# Minibinder substitutions against a Bacillota nucleoside kinase

The target is a nucleoside kinase from Bacillota.

Target sequence: MTPTRKQQLFLISGASCVGKSTLCEELFHRETAYIVLESDLIWREVYDTPEDNYRAFRQVWMRICSNVSQIGLPVVLCGCAIPEQFEALPERALFTETHYLAAVCNDAEMRRRICEGRGVTDEKWIRSSLDFNRWLRENAGQTTPKITLLDTTSLTPQQAAVLADRWITERLKP

Starting binder: MRRKRSKEELRRLKRRRREVLEKLIEGLEDFAEEKRAEGDDDEAEEILRHAAYAKRIYRELEELYR

In silico complex, binder last:
Amino acid sequence: MTPTRKQQLFLISGASCVGKSTLCEELFHRETAYIVLESDLIWREVYDTPEDNYRAFRQVWMRICSNVSQIGLPVVLCGCAIPEQFEALPERALFTETHYLAAVCNDAEMRRRICEGRGVTDEKWIRSSLDFNRWLRENAGQTTPKITLLDTTSLTPQQAAVLADRWITERLKP
Amino acid sequence: MRRKRSKEELRRLKRRRREVLEKLIEGLEDFAEEKRAEGDDDEAEEILRHAAYAKRIYRELEELYR
Repeated sequence: MTPTRKQQLFLISGASCVGKSTLCEELFHRETAYIVLESDLIWREVYDTPEDNYRAFRQVWMRICSNVSQIGLPVVLCGCAIPEQFEALPERALFTETHYLAAVCNDAEMRRRICEGRGVTDEKWIRSSLDFNRWLRENAGQTTPKITLLDTTSLTPQQAAVLADRWITERLKP
Repeated sequence: MRRKRSKEELRRLKRRRREVLEKLIEGLEDFAEEKRAEGDDDEAEEILRHAAYAKRIYRELEELYR
């Protein structure tokens, strides 16, 4: 009956090689007002269910994040996550608010990072990553809730972390 | 700009990480129990494997930091 405090979940997404992992690592090593978790920590083949949009994997993570939040700090979950994948899950009810941020970069810089930084030459993988990055850039304003874009094209990991931290802390205010 | 962390700051960060790991394990075990109650025994076992891995990491941290 009496309203309790917010139960917030923050989700940071982005295609491979846009700088999401580096950004999240920078946040992880800081003493912050939130807890950073990386979704790949528990990835296993049993969760590889693209036909239902990886439902079991996402449900497990929402339960983990809710339980970790009992510490008294909200969780920032880093992984490929968009509102369509989380908002309809039963576990969405564990949170009063969900906030989505996506790291993106321009196509030229992304191709450079994929080819030169990782040495990946699989064209199907490259195309899939570029398609997701473009989808985020083009559709973030039309999702419910909307996805906040963080363009990392010209940012250092430290600069990206400052901006992501600001985005989180602004939303922690009552 | 990289700032050198104090010993006290490092201790606080390590304590938080241990508490996070404890809550992560608890959440996994609770969810596995729910999956078993629903008849999803295979999924429950996979979730418990993650919990066991997290427990092993936790024991290694305890030995390292006393």

Every structure and outcome here reflects how a predictive model sees the interface, and none comes from a lab measurement.

## Charged side chains on the two helices

Once K23I is made, the interaction with the target is predicted to be severely undermined. In the starting design, Lys23 on the binder's first helix lies against target Val68, Gln70 and Ile71. It hydrogen-bonds to Gln70, and its backbone bonds to target Asn67. The mutant cannot be placed reliably on the target. The site probably suits a long, flexible chain with a polar tip, and isoleucine is shorter, branched and entirely nonpolar.

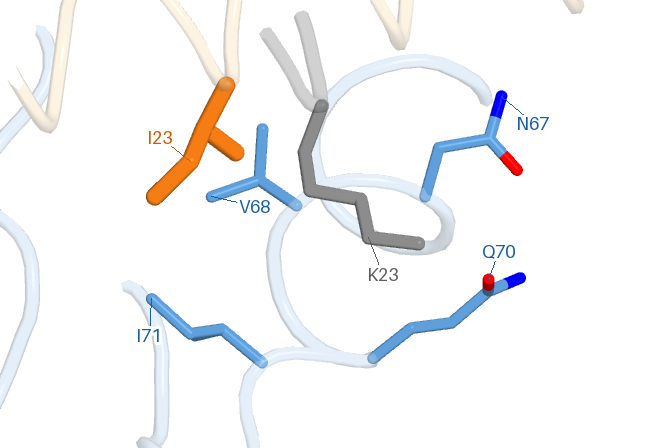
K23I beside target Asn67, Val68, Gln70 and Ile71, with the old side chain gray, the new one orange and target residues blue. Dashes in these pictures mark polar contacts in a single prediction; the text counts only contacts that most of the models share.

For R12E, predicted affinity declines from the starting design. Binder Arg12, earlier in the same helix, forms a salt bridge with target Glu31, and the mutant has no dependable docking geometry. The substitution both removes an attraction and sets one acid opposite another, so either could be responsible.

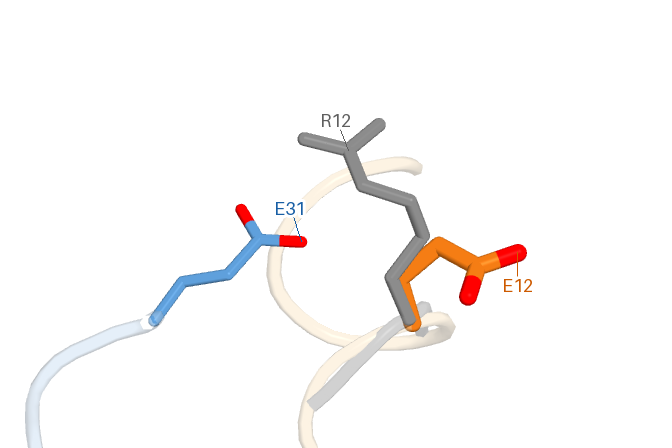
R12E near target Glu31, with the mutant laid onto the earlier design's pose.

The R49E mutant is predicted to enhance affinity. On the binder's second helix, Arg49 only grazes target Arg44, a loop residue of the same charge. Glu49 forms a salt bridge with it, which plausibly explains the gain. This becomes the best design so far, and Glu49 is carried forward.

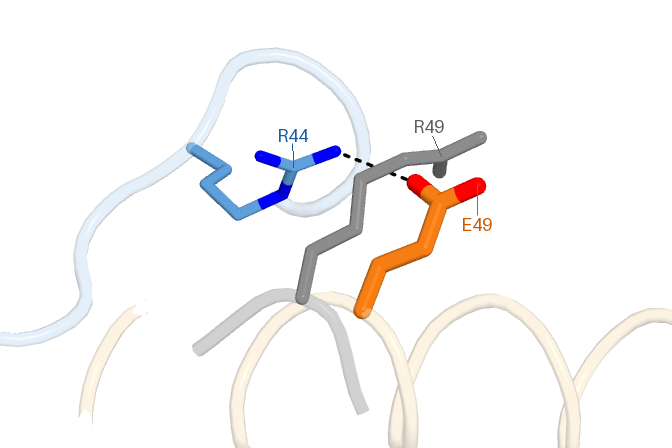
R49E next to target Arg44.

With E9D, the modelled interaction is greatly weakened. Glu9, in the binder's first helix, sits close to the like charge of target Glu31, while Asp9 makes no lasting contact. That might look helpful, but binder Arg5 also loses its packing against target His29, Leu13 leaves target Glu31, and Arg16 loses a hydrogen bond to the target's Tyr34 backbone. Aspartate is a poorer helix former than glutamate and may unsettle this stretch.

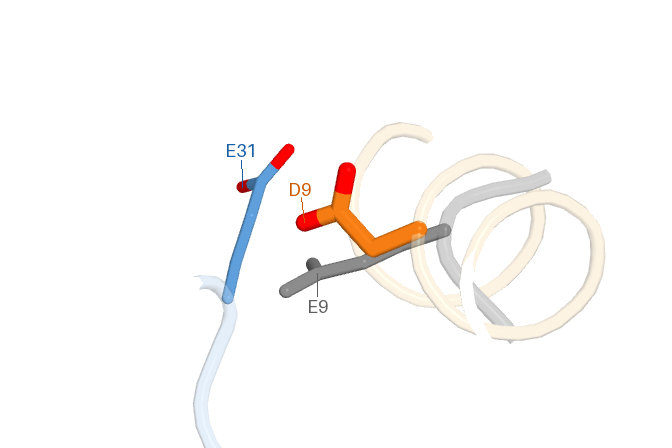
E9D near target Glu31.

## The N-terminus and the face of the first helix

For M1I, computed affinity stays about level with the best design so far. Neither methionine nor isoleucine keeps contact with the target from the tip of the binder's opening loop, so a neutral result is unsurprising. Met1 stays.

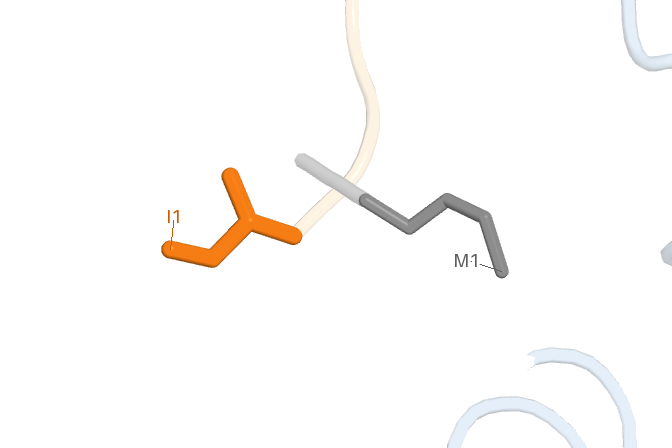
M1I with the old binder laid onto the new pose and no target residue close enough to draw.

The E26A mutant is predicted to reduce affinity. Glu26, on the binder's first helix, hydrogen-bonds to target Asn67, which alanine can only brush. The bond from binder Arg17 to target His29 also disappears. A methyl group cannot accept a hydrogen bond from the asparagine amide, which likely accounts for part of the decline.

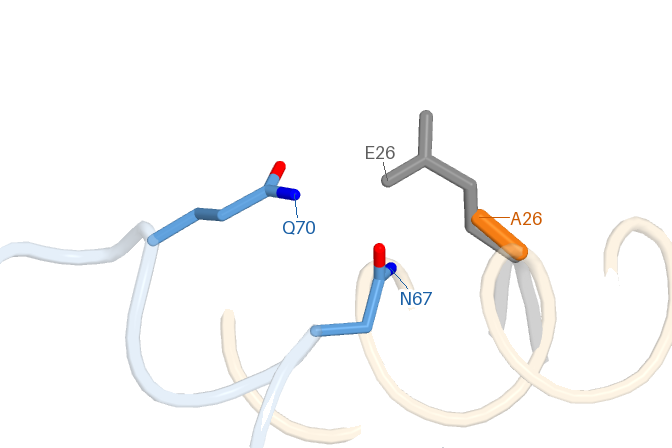
E26A beside target Asn67 and Gln70.

Once F31E is made, the predicted interaction suffers badly. Binder Phe31, farther along the first helix, rests against Val60 and Arg63 on a target helix, and the mutant finds no convincing placement. An acid might seem a good partner for that arginine, but the result suggests that this spot needs a broad nonpolar surface to cover the valine and the arginine's hydrocarbon stem.

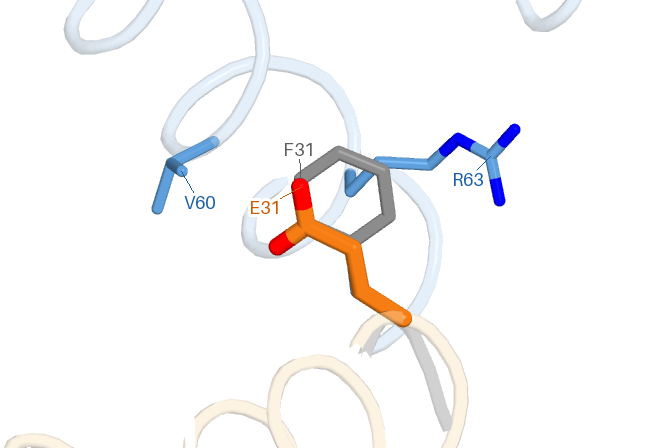
F31E near target Val60 and Arg63, with the mutant laid onto the earlier design's pose.

For E9F+V20L, predicted affinity falls far below the best design so far. Binder Glu9 lies near target Glu31, while Val20, in the middle of the first helix, nestles among target Ile35, Val68 and Ile71. With both changed, the docking becomes uncertain. Leucine may crowd the valine's site, or losing Glu9 may hurt as it does in E9D, and this mutant cannot separate the two.

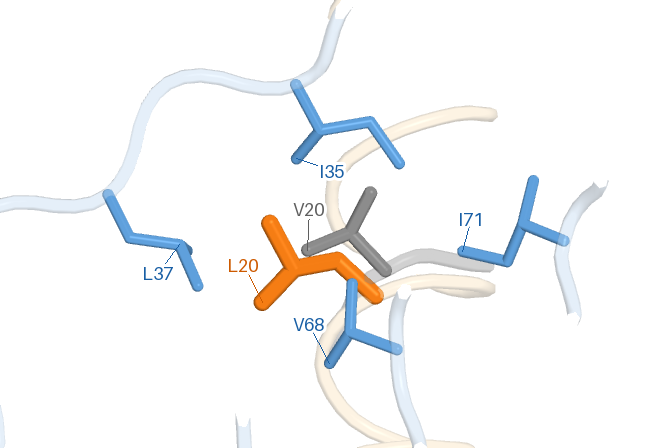
The V20L substitution among target Ile35, Leu37, Val68 and Ile71.

The R2N+R17I mutant is computed to reduce affinity sharply. Arg2, in the binder's opening loop, has only a glancing contact with target Gln158. Arg17, in the first helix, lies against target Phe28 and hydrogen-bonds to both its backbone and His29. The mutant yields no trustworthy arrangement. Isoleucine's side chain cannot make those bonds, so R17I is the likelier cause, although it is not tested alone.

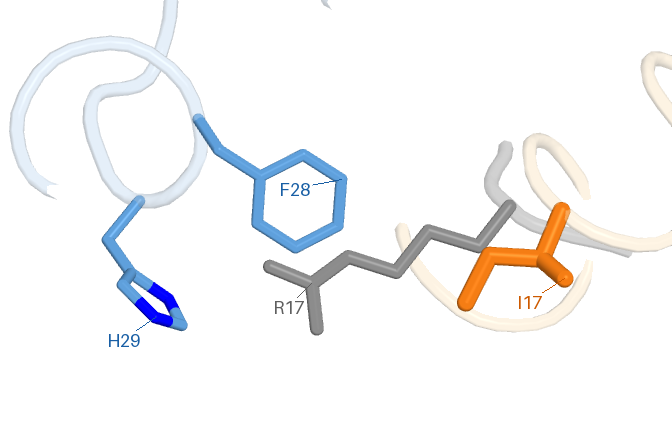
The R17I substitution beside target Phe28 and His29.

With M1Y, the interaction is predicted to weaken. Like methionine and isoleucine, tyrosine at the binder's first position forms no persistent target contact. Binder Arg17 loses its bond to the target's Phe28 backbone, but the contacts do not explain why a distant substitution should do that.

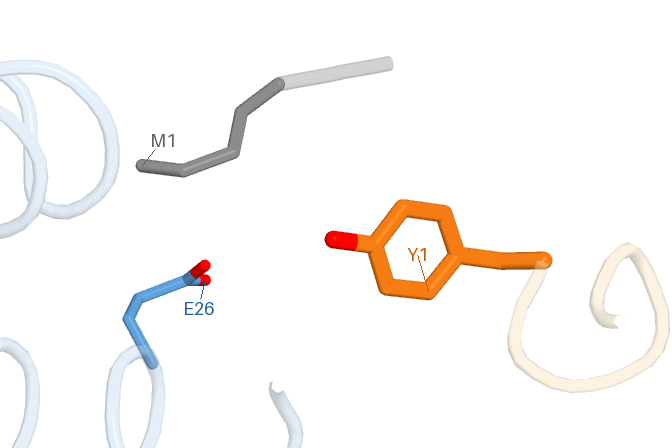
M1Y near target Glu26, with the old binder laid onto the new pose.

## The target's Arg44 loop and the region around His29

For E46R, predicted affinity improves on the best design so far. Glu46, on the binder's second helix, forms a salt bridge with target Arg44 and touches Val46. Arg46 instead lies against target Tyr47, where its flat, charged end may suit the aromatic ring. Binder Leu24 gains contact with target Trp61, and Phe31 with target Gln59 and Glu91.

Meanwhile, binder Glu49 loses its bridge to target Arg44, and His50 stops touching that residue. Better packing across the interface seems to outweigh the lost charge pairs. Arg46 joins Glu49 in the best design so far.

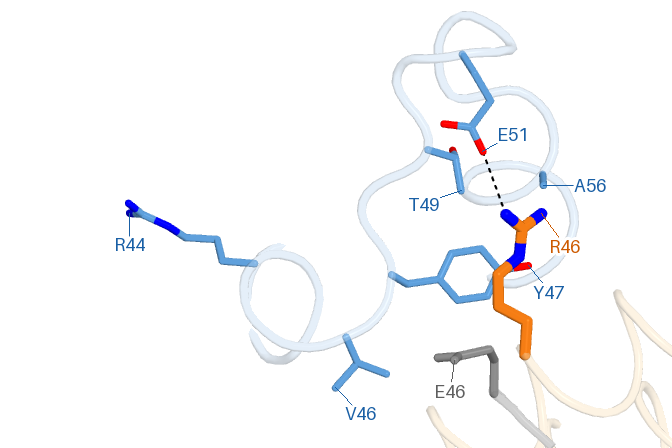
E46R among target Arg44, Val46, Tyr47, Thr49, Glu51 and Ala56.

The R16H mutant is predicted to be affinity-neutral. Arg16, in the binder's first helix, hydrogen-bonds to the backbone of target Thr32 and Tyr34, whereas histidine leans on target Ile35. Binder Arg5 loses its packing with target His29, and Glu9 and Leu13 both lose touch with target Glu31. The new packing and the relief of a like-charge encounter may offset the losses. Arg16 is retained.

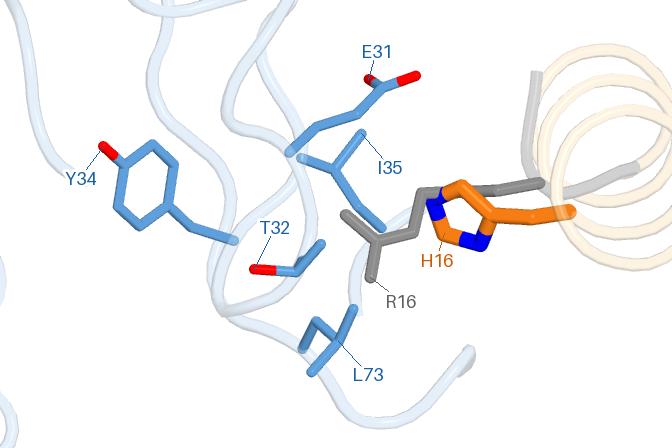
R16H near target Glu31, Thr32, Tyr34, Ile35 and Leu73.

Once L13F+H50Y is made, the modelled interaction is strengthened. In the binder's first helix, Leu13 touches target Arg30 and Glu31, while Phe13 settles against target Phe28 and His29, bringing aromatic rings together. In the second helix, His50 contacts target Ile42, Val46 and Tyr47. Tyr50 reaches a broader pocket lined by target Ile42, Arg44, Tyr47, Phe57, Val60 and Trp61, and hydrogen-bonds to Trp61 and the Ile42 backbone. Such a site suits a ring with a polar tip.

Elsewhere, binder Glu49 regains its bridge to target Arg44, and Arg46 bonds to the target's Val46 backbone. Binder Arg2 now rests on target His29, while Arg5 loses its packing there and its bond to that residue's backbone. Tyr50 shows the more extensive change, but neither substitution is isolated, so the credit belongs to the pair. Both are carried forward.

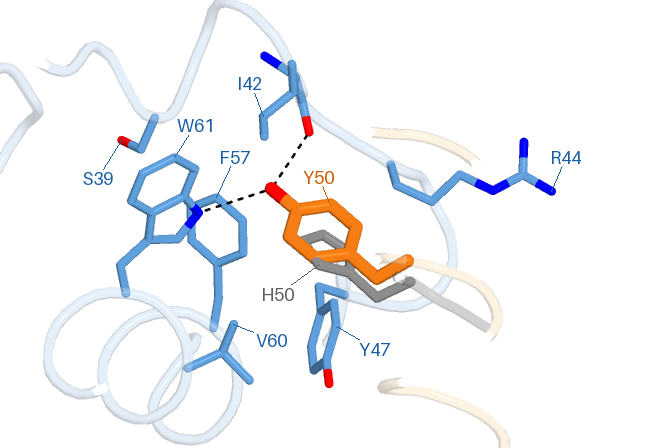
The H50Y substitution among target Ser39, Ile42, Arg44, Tyr47, Phe57, Val60 and Trp61.

## Along the first helix and its preceding loop

For R12L+K23R, expected affinity is about the same as in the best design so far. Binder Leu12 gives up the salt bridge to target Glu31 and gains nothing steady. Binder Arg23 behaves much like lysine, keeping the bonds to target Asn67 and Gln70 and the packing against Val68 and Ile71.

Unless the substitutions compensate for each other, the Glu31 bridge is dispensable here, which points to repulsion as the trouble with R12E. The result also fits a preference for a long, polar-tipped residue at binder position 23. Neither substitution is kept.

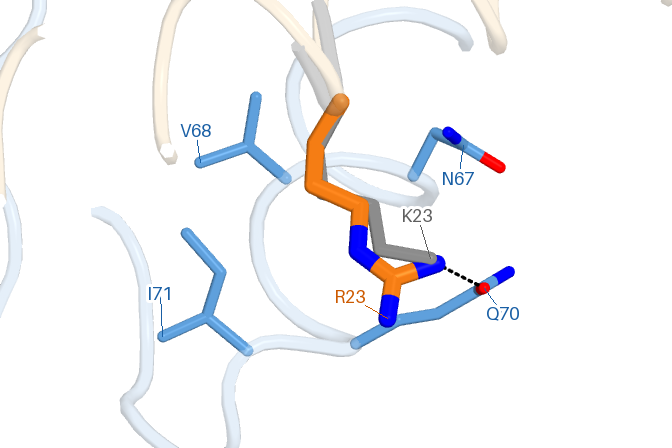
The K23R substitution beside target Asn67, Val68, Gln70 and Ile71.

The E34G mutant is predicted to reduce affinity greatly. Glu34, late in the binder's first helix, forms a salt bridge with target Arg63, and glycine offers no replacement. Binder Arg46 also loses its hold on target Val46, and the bridge from Glu49 to target Arg44 breaks. Binder Tyr50 and Tyr53 pick up target Val46, and Arg5 bonds to the target's His29 backbone, evidently without making up the difference. Both the missing charge and glycine's tendency to loosen helices may contribute.

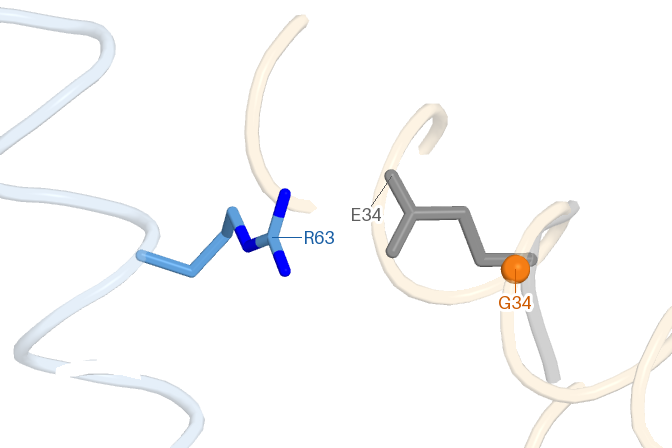
E34G next to target Arg63.

With V20P, the predicted interaction is heavily undermined. Binder Val20 fits against target Ile35, Val68 and Ile71, but proline only skims Ile35, and the binder shifts on the target. Binder Arg2 and Arg5 lose contacts with target His29, and Phe13 with target Phe28, although Arg16 gains a bond to the target's Thr32 backbone. Proline lacks the backbone NH that a helix needs, so it probably distorts the helix as well as filling the site poorly.

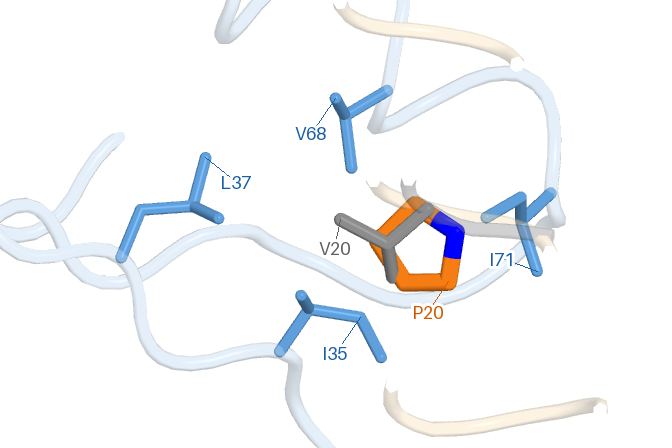
V20P among target Ile35, Leu37, Val68 and Ile71.

For R5Q, computed affinity declines from the best design so far. Arg5, in the binder's opening loop, hydrogen-bonds to target His29, while glutamine makes no sustained contact. The shorter chain may simply lack the reach. Arg5 stays.

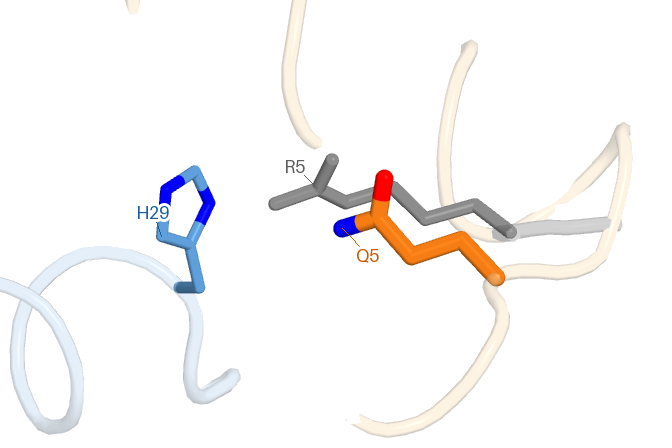
R5Q near target His29.

## What this target wants from a binder

The best design overall carries L13F+E46R+R49E+H50Y. It is predicted to bind far better than the starting design, and its interface is modelled with confidence.

Final binder: MRRKRSKEELRRFKRRRREVLEKLIEGLEDFAEEKRAEGDDDEAERILEYAAYAKRIYRELEELYR

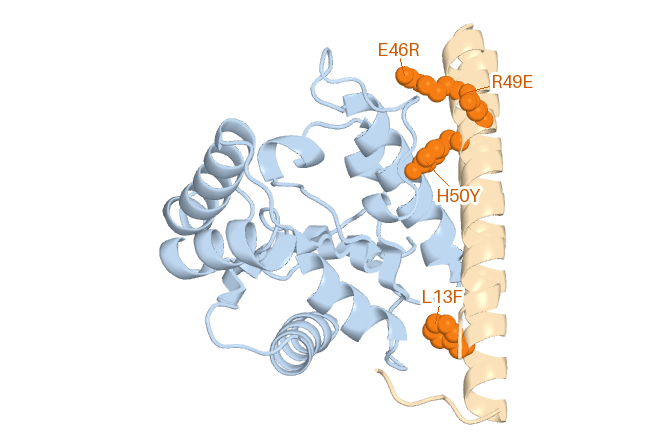
The whole final complex, with the target pale blue, the binder pale orange and side chains that differ from the start as orange spheres.

Along the binder's first helix, the predictions favor a nonpolar strip with polar edges. Compact Val20 fits target Ile35, Val68 and Ile71, Leu24 and Leu28 meet target Ile64, and aromatic Phe31 covers target Val60 and Arg63. At the edges, they favor lysine, or probably arginine, at position 23 for target Gln70, and glutamates at 26 and 34 for target Asn67 and Arg63. Near target Phe28 and His29, the preferred design uses Phe13 and the long arginines at 2, 5 and 17.

On the second helix, the predictions favor arginine at 46 against target Tyr47 and glutamate at 49 facing target Arg44. Tyr50, supported only jointly with Phe13, supplies both packing and hydrogen bonds in the pocket around target Ile42 and Trp61.

They disfavor acids at binder positions 12 and 31, isoleucine at 23, proline at 20, glycine at 34 and shorter side chains at 5 and 26. Aspartate at 9 and tyrosine at 1 also fare poorly, so even positions with no attractive contact of their own need care.